The target was a DUF4926 domain-containing protein.

Target sequence: MTEEDPKQEHSDFAGEFTEDGVTVLVDIFRPAGSTGGWSLEVIDQDEGLTVWEELFATDREAYEEFLATVERDGIRSFLEEPETPLH

Starting nanobody, numbered sequentially along the chain: DVQLVESGGGLVQPGGSLRLSCAASGRTSSIKIMGWFRQAPGKEREFIGAILWSEGRTYYAVSEKGRFTISRDNSKNTLYLQMNSLRPEDTAVYYCAAGSGRMVITSAGQWDYWGQGTLVTVSS

The predicted pose of the binder on its target:
């Protein structure tokens, strides 16, 4: 399927999120079998990848941080600088 | 503030290997993420991959999977890029970058610190 398919536990909070006509994929995960913290990543529609350097104690806290980021910085803060094919 | 210095570039034949290093100095406690970019002549900087400095989790651009490996040595504040099976298309200036928090890691414009670059030429 994918080249890299590591065993991960994904939160039920993970999924698509749409606001202002922008859709991002929110992923909240940790290694399968881990009792450690949860990672938060956001993937935009042009494959831009936003990462948080910290881990979250619960998957709900990770999702709340995502929502807070949308409120604070806007959903477009997840978009990478466009690489438009110009000419 | 934070200084990044790449080394290890040079001329290598196709199929060869090369290991790049990036030494960080200065206020390195603010570094949370480090990464590699490259820029071929006439092209924009291209994301290669990154590593979360404390946790050690790596991210790679899809186009580079399987040939390049990112690692770090926290005791030396040094980031590495191991490049194998090099091809002429890999010829570029390779840049080390560092960031201090949440960021779009695939966007060159979001990285806080940059090295001067080291040239890698892959030619027979």

All structures here were computed, so every effect on binding is a prediction rather than a measurement.

## E55->R

The replacement E55->R, in the nanobody's CDR2 loop, was expected to make a stronger binder, and this variant became the current lead. The glutamate had only grazed target S39 and L55. Arginine hydrogen-bonded to target S39, taking over from binder R57, and to the backbone of target W52 and E53, while resting against L55. Its long side chain carries several hydrogen-bond donors and a positive charge, which probably suited this acidic stretch of the target.

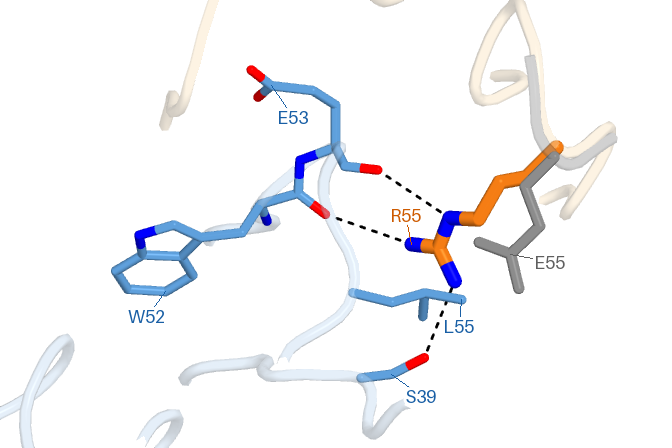
E55->R, with the old side chain in gray, the new one in orange, and target S39, W52, E53 and L55 in blue. These views use one predicted model apiece and draw its polar contacts as dashes; the discussion ignores those that don't recur across predictions.

## R55->W

With R55->W at the same position, the nanobody was expected to be a weaker binder than the current lead. Tryptophan lost the arginine's hydrogen bonds and only brushed target S39 and L55. A new bond from the backbone of binder G101 to target E53 did not compensate. Bulk alone was apparently no substitute for arginine's polar tip, and R55 stayed.

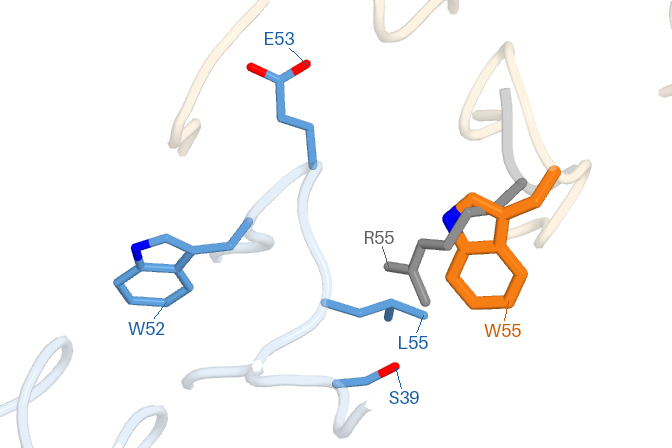
R55->W beside target S39, W52, E53 and L55.

## Y59->G/G101->V

Pairing Y59->G in CDR2 with G101->V in CDR3 gave a variant expected to be a much weaker binder, and it was dropped. Binder Y59 had hydrogen-bonded to target E41 and lain against E41, L49 and V51, whereas binder G101 had no consistent partner. The variant could not be placed reliably on the target, so its contacts were unknown. Losing the ring or stiffening CDR3 could each have done harm.

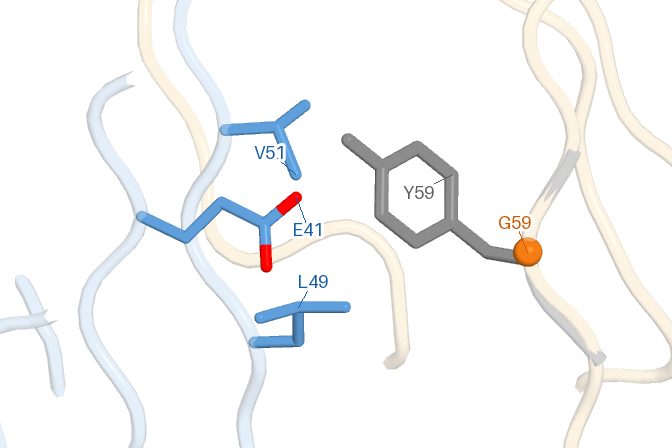
Y59->G, with the variant overlaid on the earlier design's pose, near target E41, L49 and V51.

## L52->P/R55->G

A weaker binder was expected from the CDR2 pair L52->P/R55->G, so neither replacement was kept. Binder L52 had lightly touched target V51 and W52, and proline retained only the touch on V51. Glycine gave up everything R55 had done at target S39, W52, E53 and L55. Elsewhere, the backbone of binder R102 bonded to target E53, and binder V104 met target G48. The missing arginine was a plausible cause, although proline's restricted backbone may also have contributed.

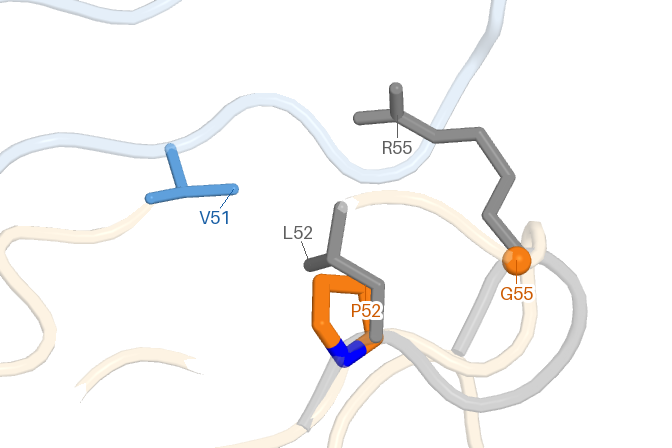
L52->P/R55->G near target V51, with the old binder overlaid on the new pose.

## R57->S

The CDR2 variant R57->S was expected to be a weaker binder and was set aside. In the current lead, R57 lay against target F29 and formed a salt bridge with target E41. Serine, short and uncharged, made no lasting contact with the target. Losing both interactions probably outweighed a new contact between binder V104 and target G48.

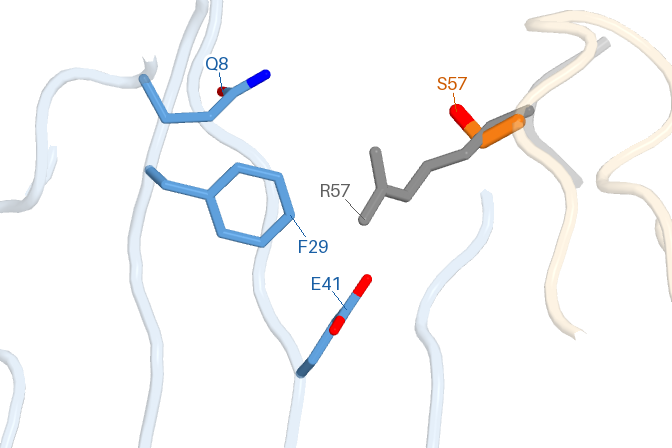
R57->S with target Q8, F29 and E41.

## Q110->H

After Q110->H in CDR3, the nanobody was expected to be about as strong a binder as before, and the current lead stood. Glutamine had skimmed target S77, while histidine skimmed S77 and the stretch from L79 to P82. Binder L52 and V104 also settled against target E53 and G48, respectively. The wider spread of glancing contacts seemed to add little.

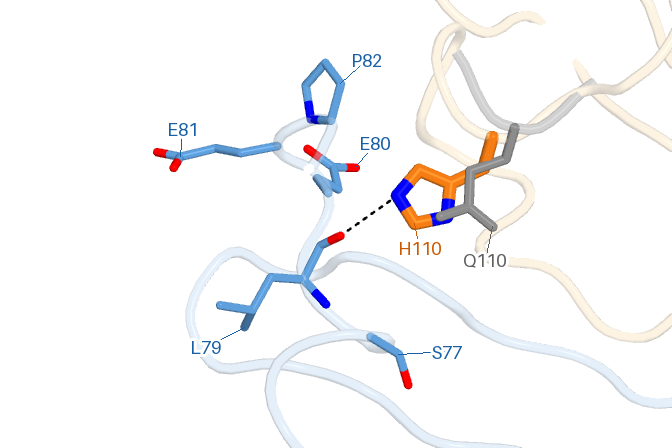
Q110->H alongside target S77, L79, E80, E81 and P82.

## T58->I/V104->R

This variant combined T58->I in CDR2 with V104->R in CDR3. It was expected to be a stronger binder, and both replacements joined R55 in the current lead.

Binder V104 had simply rested on target F78. Arginine formed salt bridges with target D44 and E80, hydrogen-bonded to the F78 backbone and lay along L79 and E80. Binder S107 gained a hydrogen bond to target E80 too. At binder position 58, threonine had no regular contact, and isoleucine only grazed target T2 and E3. The new charge pairing looked like the main benefit, but neither replacement was tested alone.

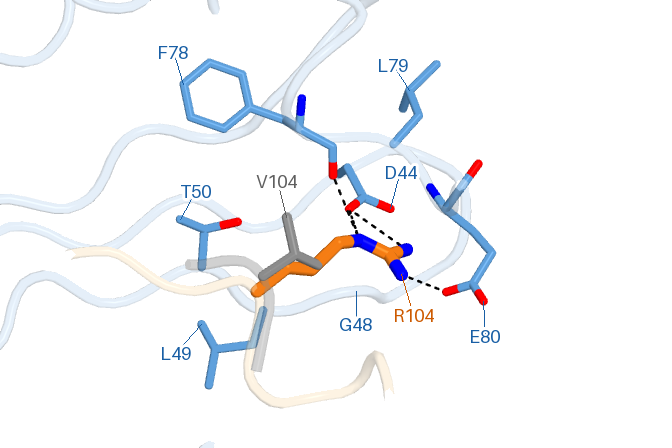
V104->R among target D44, G48, L49, T50, F78, L79 and E80.

## I105->Y

The CDR3 replacement I105->Y was expected to produce a much weaker binder and was not kept. Isoleucine had nestled against target L49 and V51 while its backbone bonded to that of L49. Tyrosine preserved the bond and the V51 contact but no longer packed against L49. Neighboring binder T106 lost its hydrogen bond to the target L49 backbone, although binder L52 gained contact with target V51. The large, polar-tipped ring probably fitted this hydrophobic patch poorly.

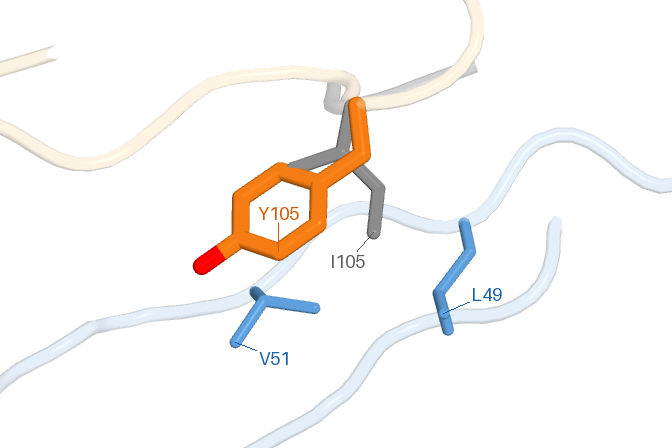
I105->Y next to target L49 and V51.

## G101->V

On its own, G101->V in CDR3 was expected to give a much weaker binder, so glycine stayed. It had only brushed target V51 and E53. Valine gained a backbone-to-backbone hydrogen bond with target E53, while binder R102 lost contact with target T69. These changes hardly explained so large an effect, but the loop may need a shape that glycine adopts easily and valine resists. This replacement could also have accounted for the earlier Y59->G/G101->V result.

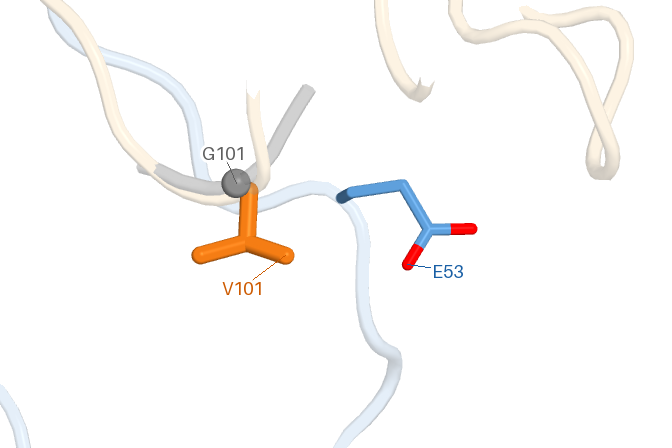
G101->V beside target E53.

## M103->S

A much weaker binder was also expected from M103->S in CDR3, and the variant was discarded. Methionine and serine made the same backbone hydrogen bond with target V51, and binder S54 even gained a bond to target E53. The contacts therefore did not explain the loss. One possibility was that methionine's larger, hydrophobic side chain helped support the loop.

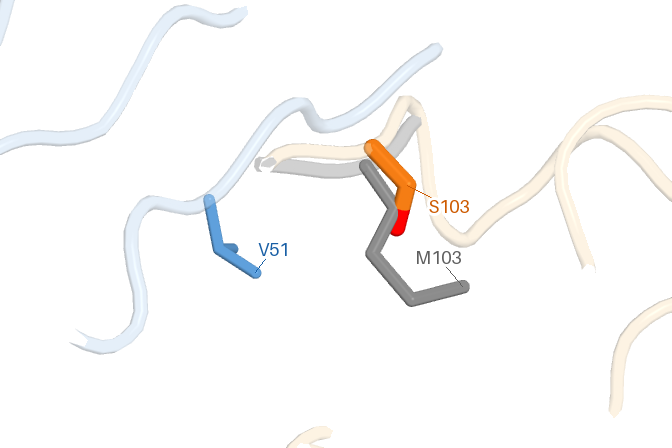
M103->S with target V51.

## R102->G/M103->I

Changing two CDR3 neighbors, R102->G/M103->I, was expected to yield a weaker binder and left the current lead in place. Binder R102 had stretched across target T50, W52 and T69 and formed a salt bridge with D73, despite the nearby positive charge of target R72. Glycine barely reached target V51 and W52. Isoleucine kept methionine's backbone bond to target V51. The lost arginine contacts offered the simplest explanation, though the two effects could not be separated.

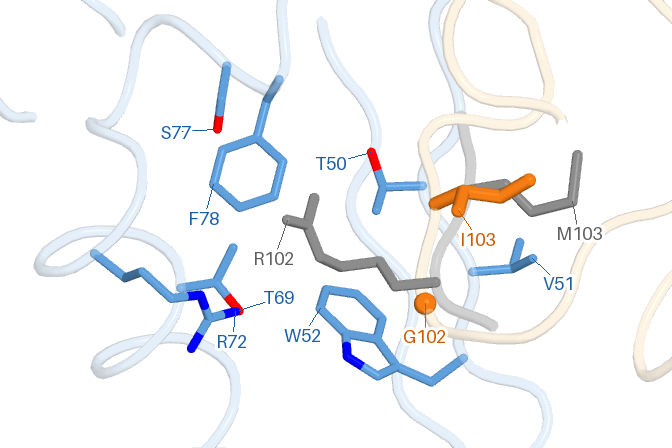
R102->G/M103->I with target T50, V51, W52, T69, R72, S77 and F78.

## Y59->F

Y59->F removed a single hydroxyl group from CDR2, and the result was expected to be a weaker binder. Phenylalanine still sat against target E41, L49 and V51, but it could not hydrogen-bond to E41. Because the ring's contacts survived, the comparison suggested that this bond mattered in its own right. Tyrosine was retained.

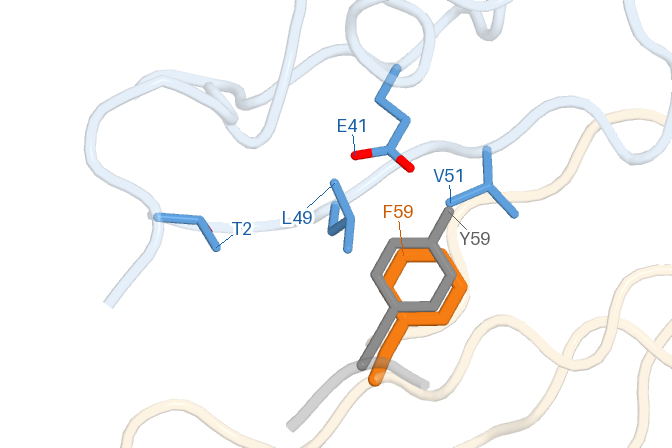
Y59->F near target T2, E41, L49 and V51.

## R102->K

With R102->K in CDR3, the variant was expected to be neither a stronger nor a weaker binder, and arginine remained. Lysine kept the salt bridge to target D73 and the contacts with T50 and W52, losing the one with T69. It also avoided the close approach to target R72, and binder R57 gained a salt bridge with target D5. Either long, positive side chain seemed able to serve here.

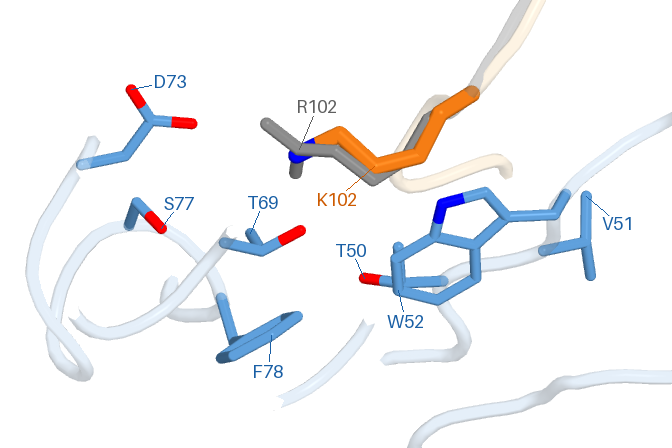
R102->K among target T50, V51, W52, T69, D73, S77 and F78.

## R57->F

Introducing a ring into CDR2 through R57->F was expected to make a weaker binder, so the current lead was unchanged. Phenylalanine maintained contact with target F29 but could not form the salt bridge to E41, and binder Y59 stopped packing against that same glutamate. Together with the serine variant, this suggested that position 57 benefited from positive charge and that covering target F29 was not enough.

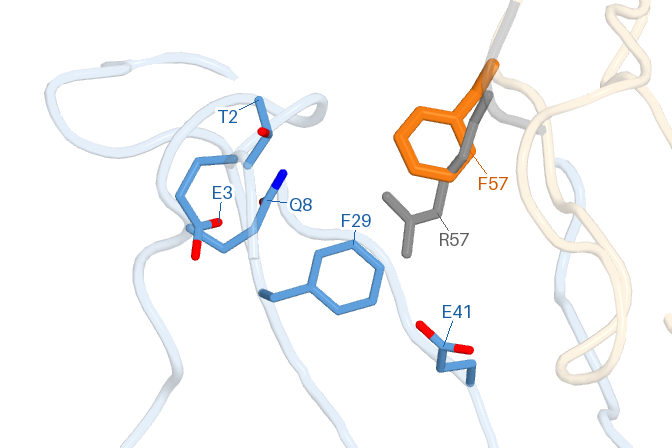
R57->F with target T2, E3, Q8, F29 and E41.

## I105->F

The CDR3 variant I105->F was expected to be a weaker binder and was passed over. Like isoleucine, phenylalanine contacted target L49 and V51 and kept the backbone bond to L49. As with tyrosine, binder L52 met target V51 while binder T106 lost its bond to the target L49 backbone. Both rings thus appeared to disturb the neighboring residue, with phenylalanine perhaps costing less because it still covered target L49.

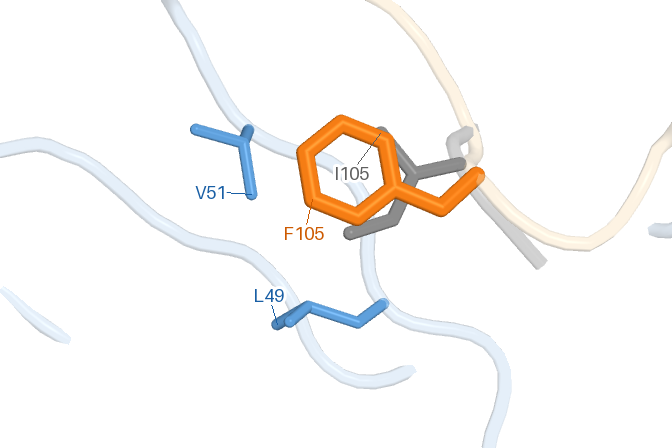
I105->F beside target L49 and V51.

## I31->N

In CDR1, I31->N was expected to give a stronger binder, and it was carried into the current lead. Neither isoleucine nor asparagine made sustained contact with the target. Elsewhere, the backbone of binder G101 gained hydrogen bonding to target E53, while binder S107 lost its bond to target E80. Any benefit was probably indirect, perhaps through the arrangement of the loops, and the contacts did not establish a cause.

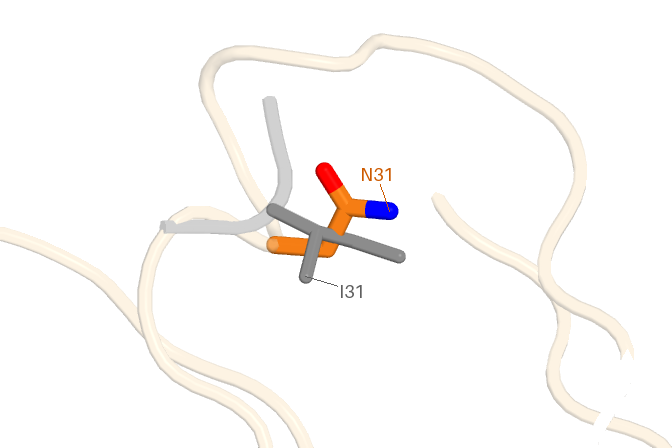
I31->N, with no target residue close enough to be drawn.

## Q110->N

Shortening a CDR3 side chain with Q110->N was expected to leave an equally strong binder, and the replacement was not adopted. Neither amide engaged the target consistently, although binder S107 recovered its hydrogen bond to target E80. As with histidine, the result suggested that position 110 contributed little to the interface.

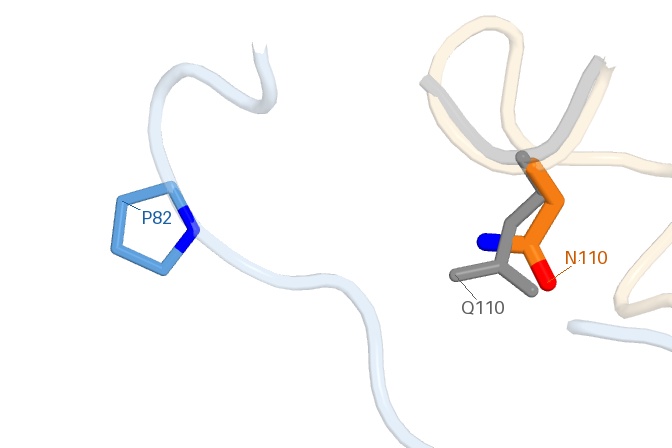
Q110->N near target P82.

## R102->G/M103->I with N31

R102->G/M103->I was applied again, now to the lead carrying N31. This time the variant was expected to be a much weaker binder, and it was rejected. Glycine lost the salt bridge to target D73 and only skimmed T50, V51 and W52, while isoleucine preserved the backbone bond to V51. Binder S107 regained its bond to target E80, but binder G101 lost its backbone pairing with target E53. That additional loss may explain why the pair cost more here.

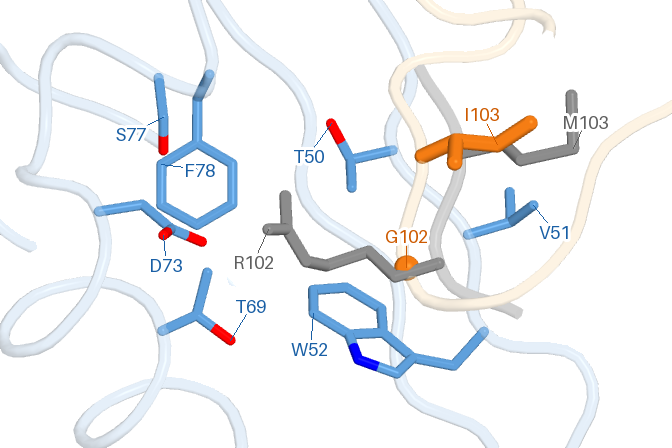
R102->G/M103->I with target T50, V51, W52, T69, D73, S77 and F78.

## The resulting design

The best design overall carried I31->N/E55->R/T58->I/V104->R. It was expected to be a much stronger binder than the starting nanobody, and its interface was modeled with confidence.

Final sequence: DVQLVESGGGLVQPGGSLRLSCAASGRTSSNKIMGWFRQAPGKEREFIGAILWSRGRIYYAVSEKGRFTISRDNSKNTLYLQMNSLRPEDTAVYYCAAGSGRMRITSAGQWDYWGQGTLVTVSS

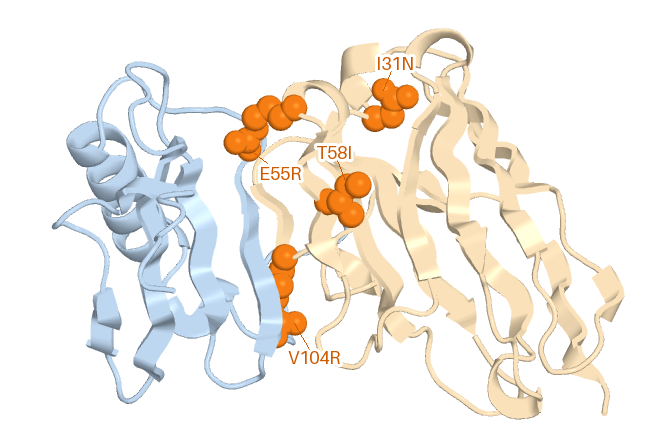
The whole final complex, with the target in pale blue, the binder in pale orange and the side chains that differ from the start as orange spheres.

## What this target wants from a binder

The predictions favored a CDR3 running along the target's L49 to E53 stretch, with binder G101, M103 and I105 pairing backbone to backbone with target E53, V51 and L49. Side chains still mattered there: the preferred set was glycine at 101, methionine at 103 and a branched hydrophobic isoleucine at 105, which left binder T106 bonded to the target backbone.

Around that core, the models favored long, positive side chains. Binder R57 paired with target E41, arginine or lysine at 102 with target D73, and R104, introduced together with I58, with target D44 and E80. Binder R55 supplied hydrogen bonds to target S39 and the nearby backbone, while binder Y59 offered both a ring for packing and a hydroxyl for target E41. Away from the main contacts, asparagine was preferred to isoleucine at binder position 31, and position 110 tolerated both replacements tried.

The predictions argued against aromatic rings at binder position 105, valine at 101, serine at 103, removing the Y59 hydroxyl, and variants that gave up the positive side chains at 55, 57 or 102.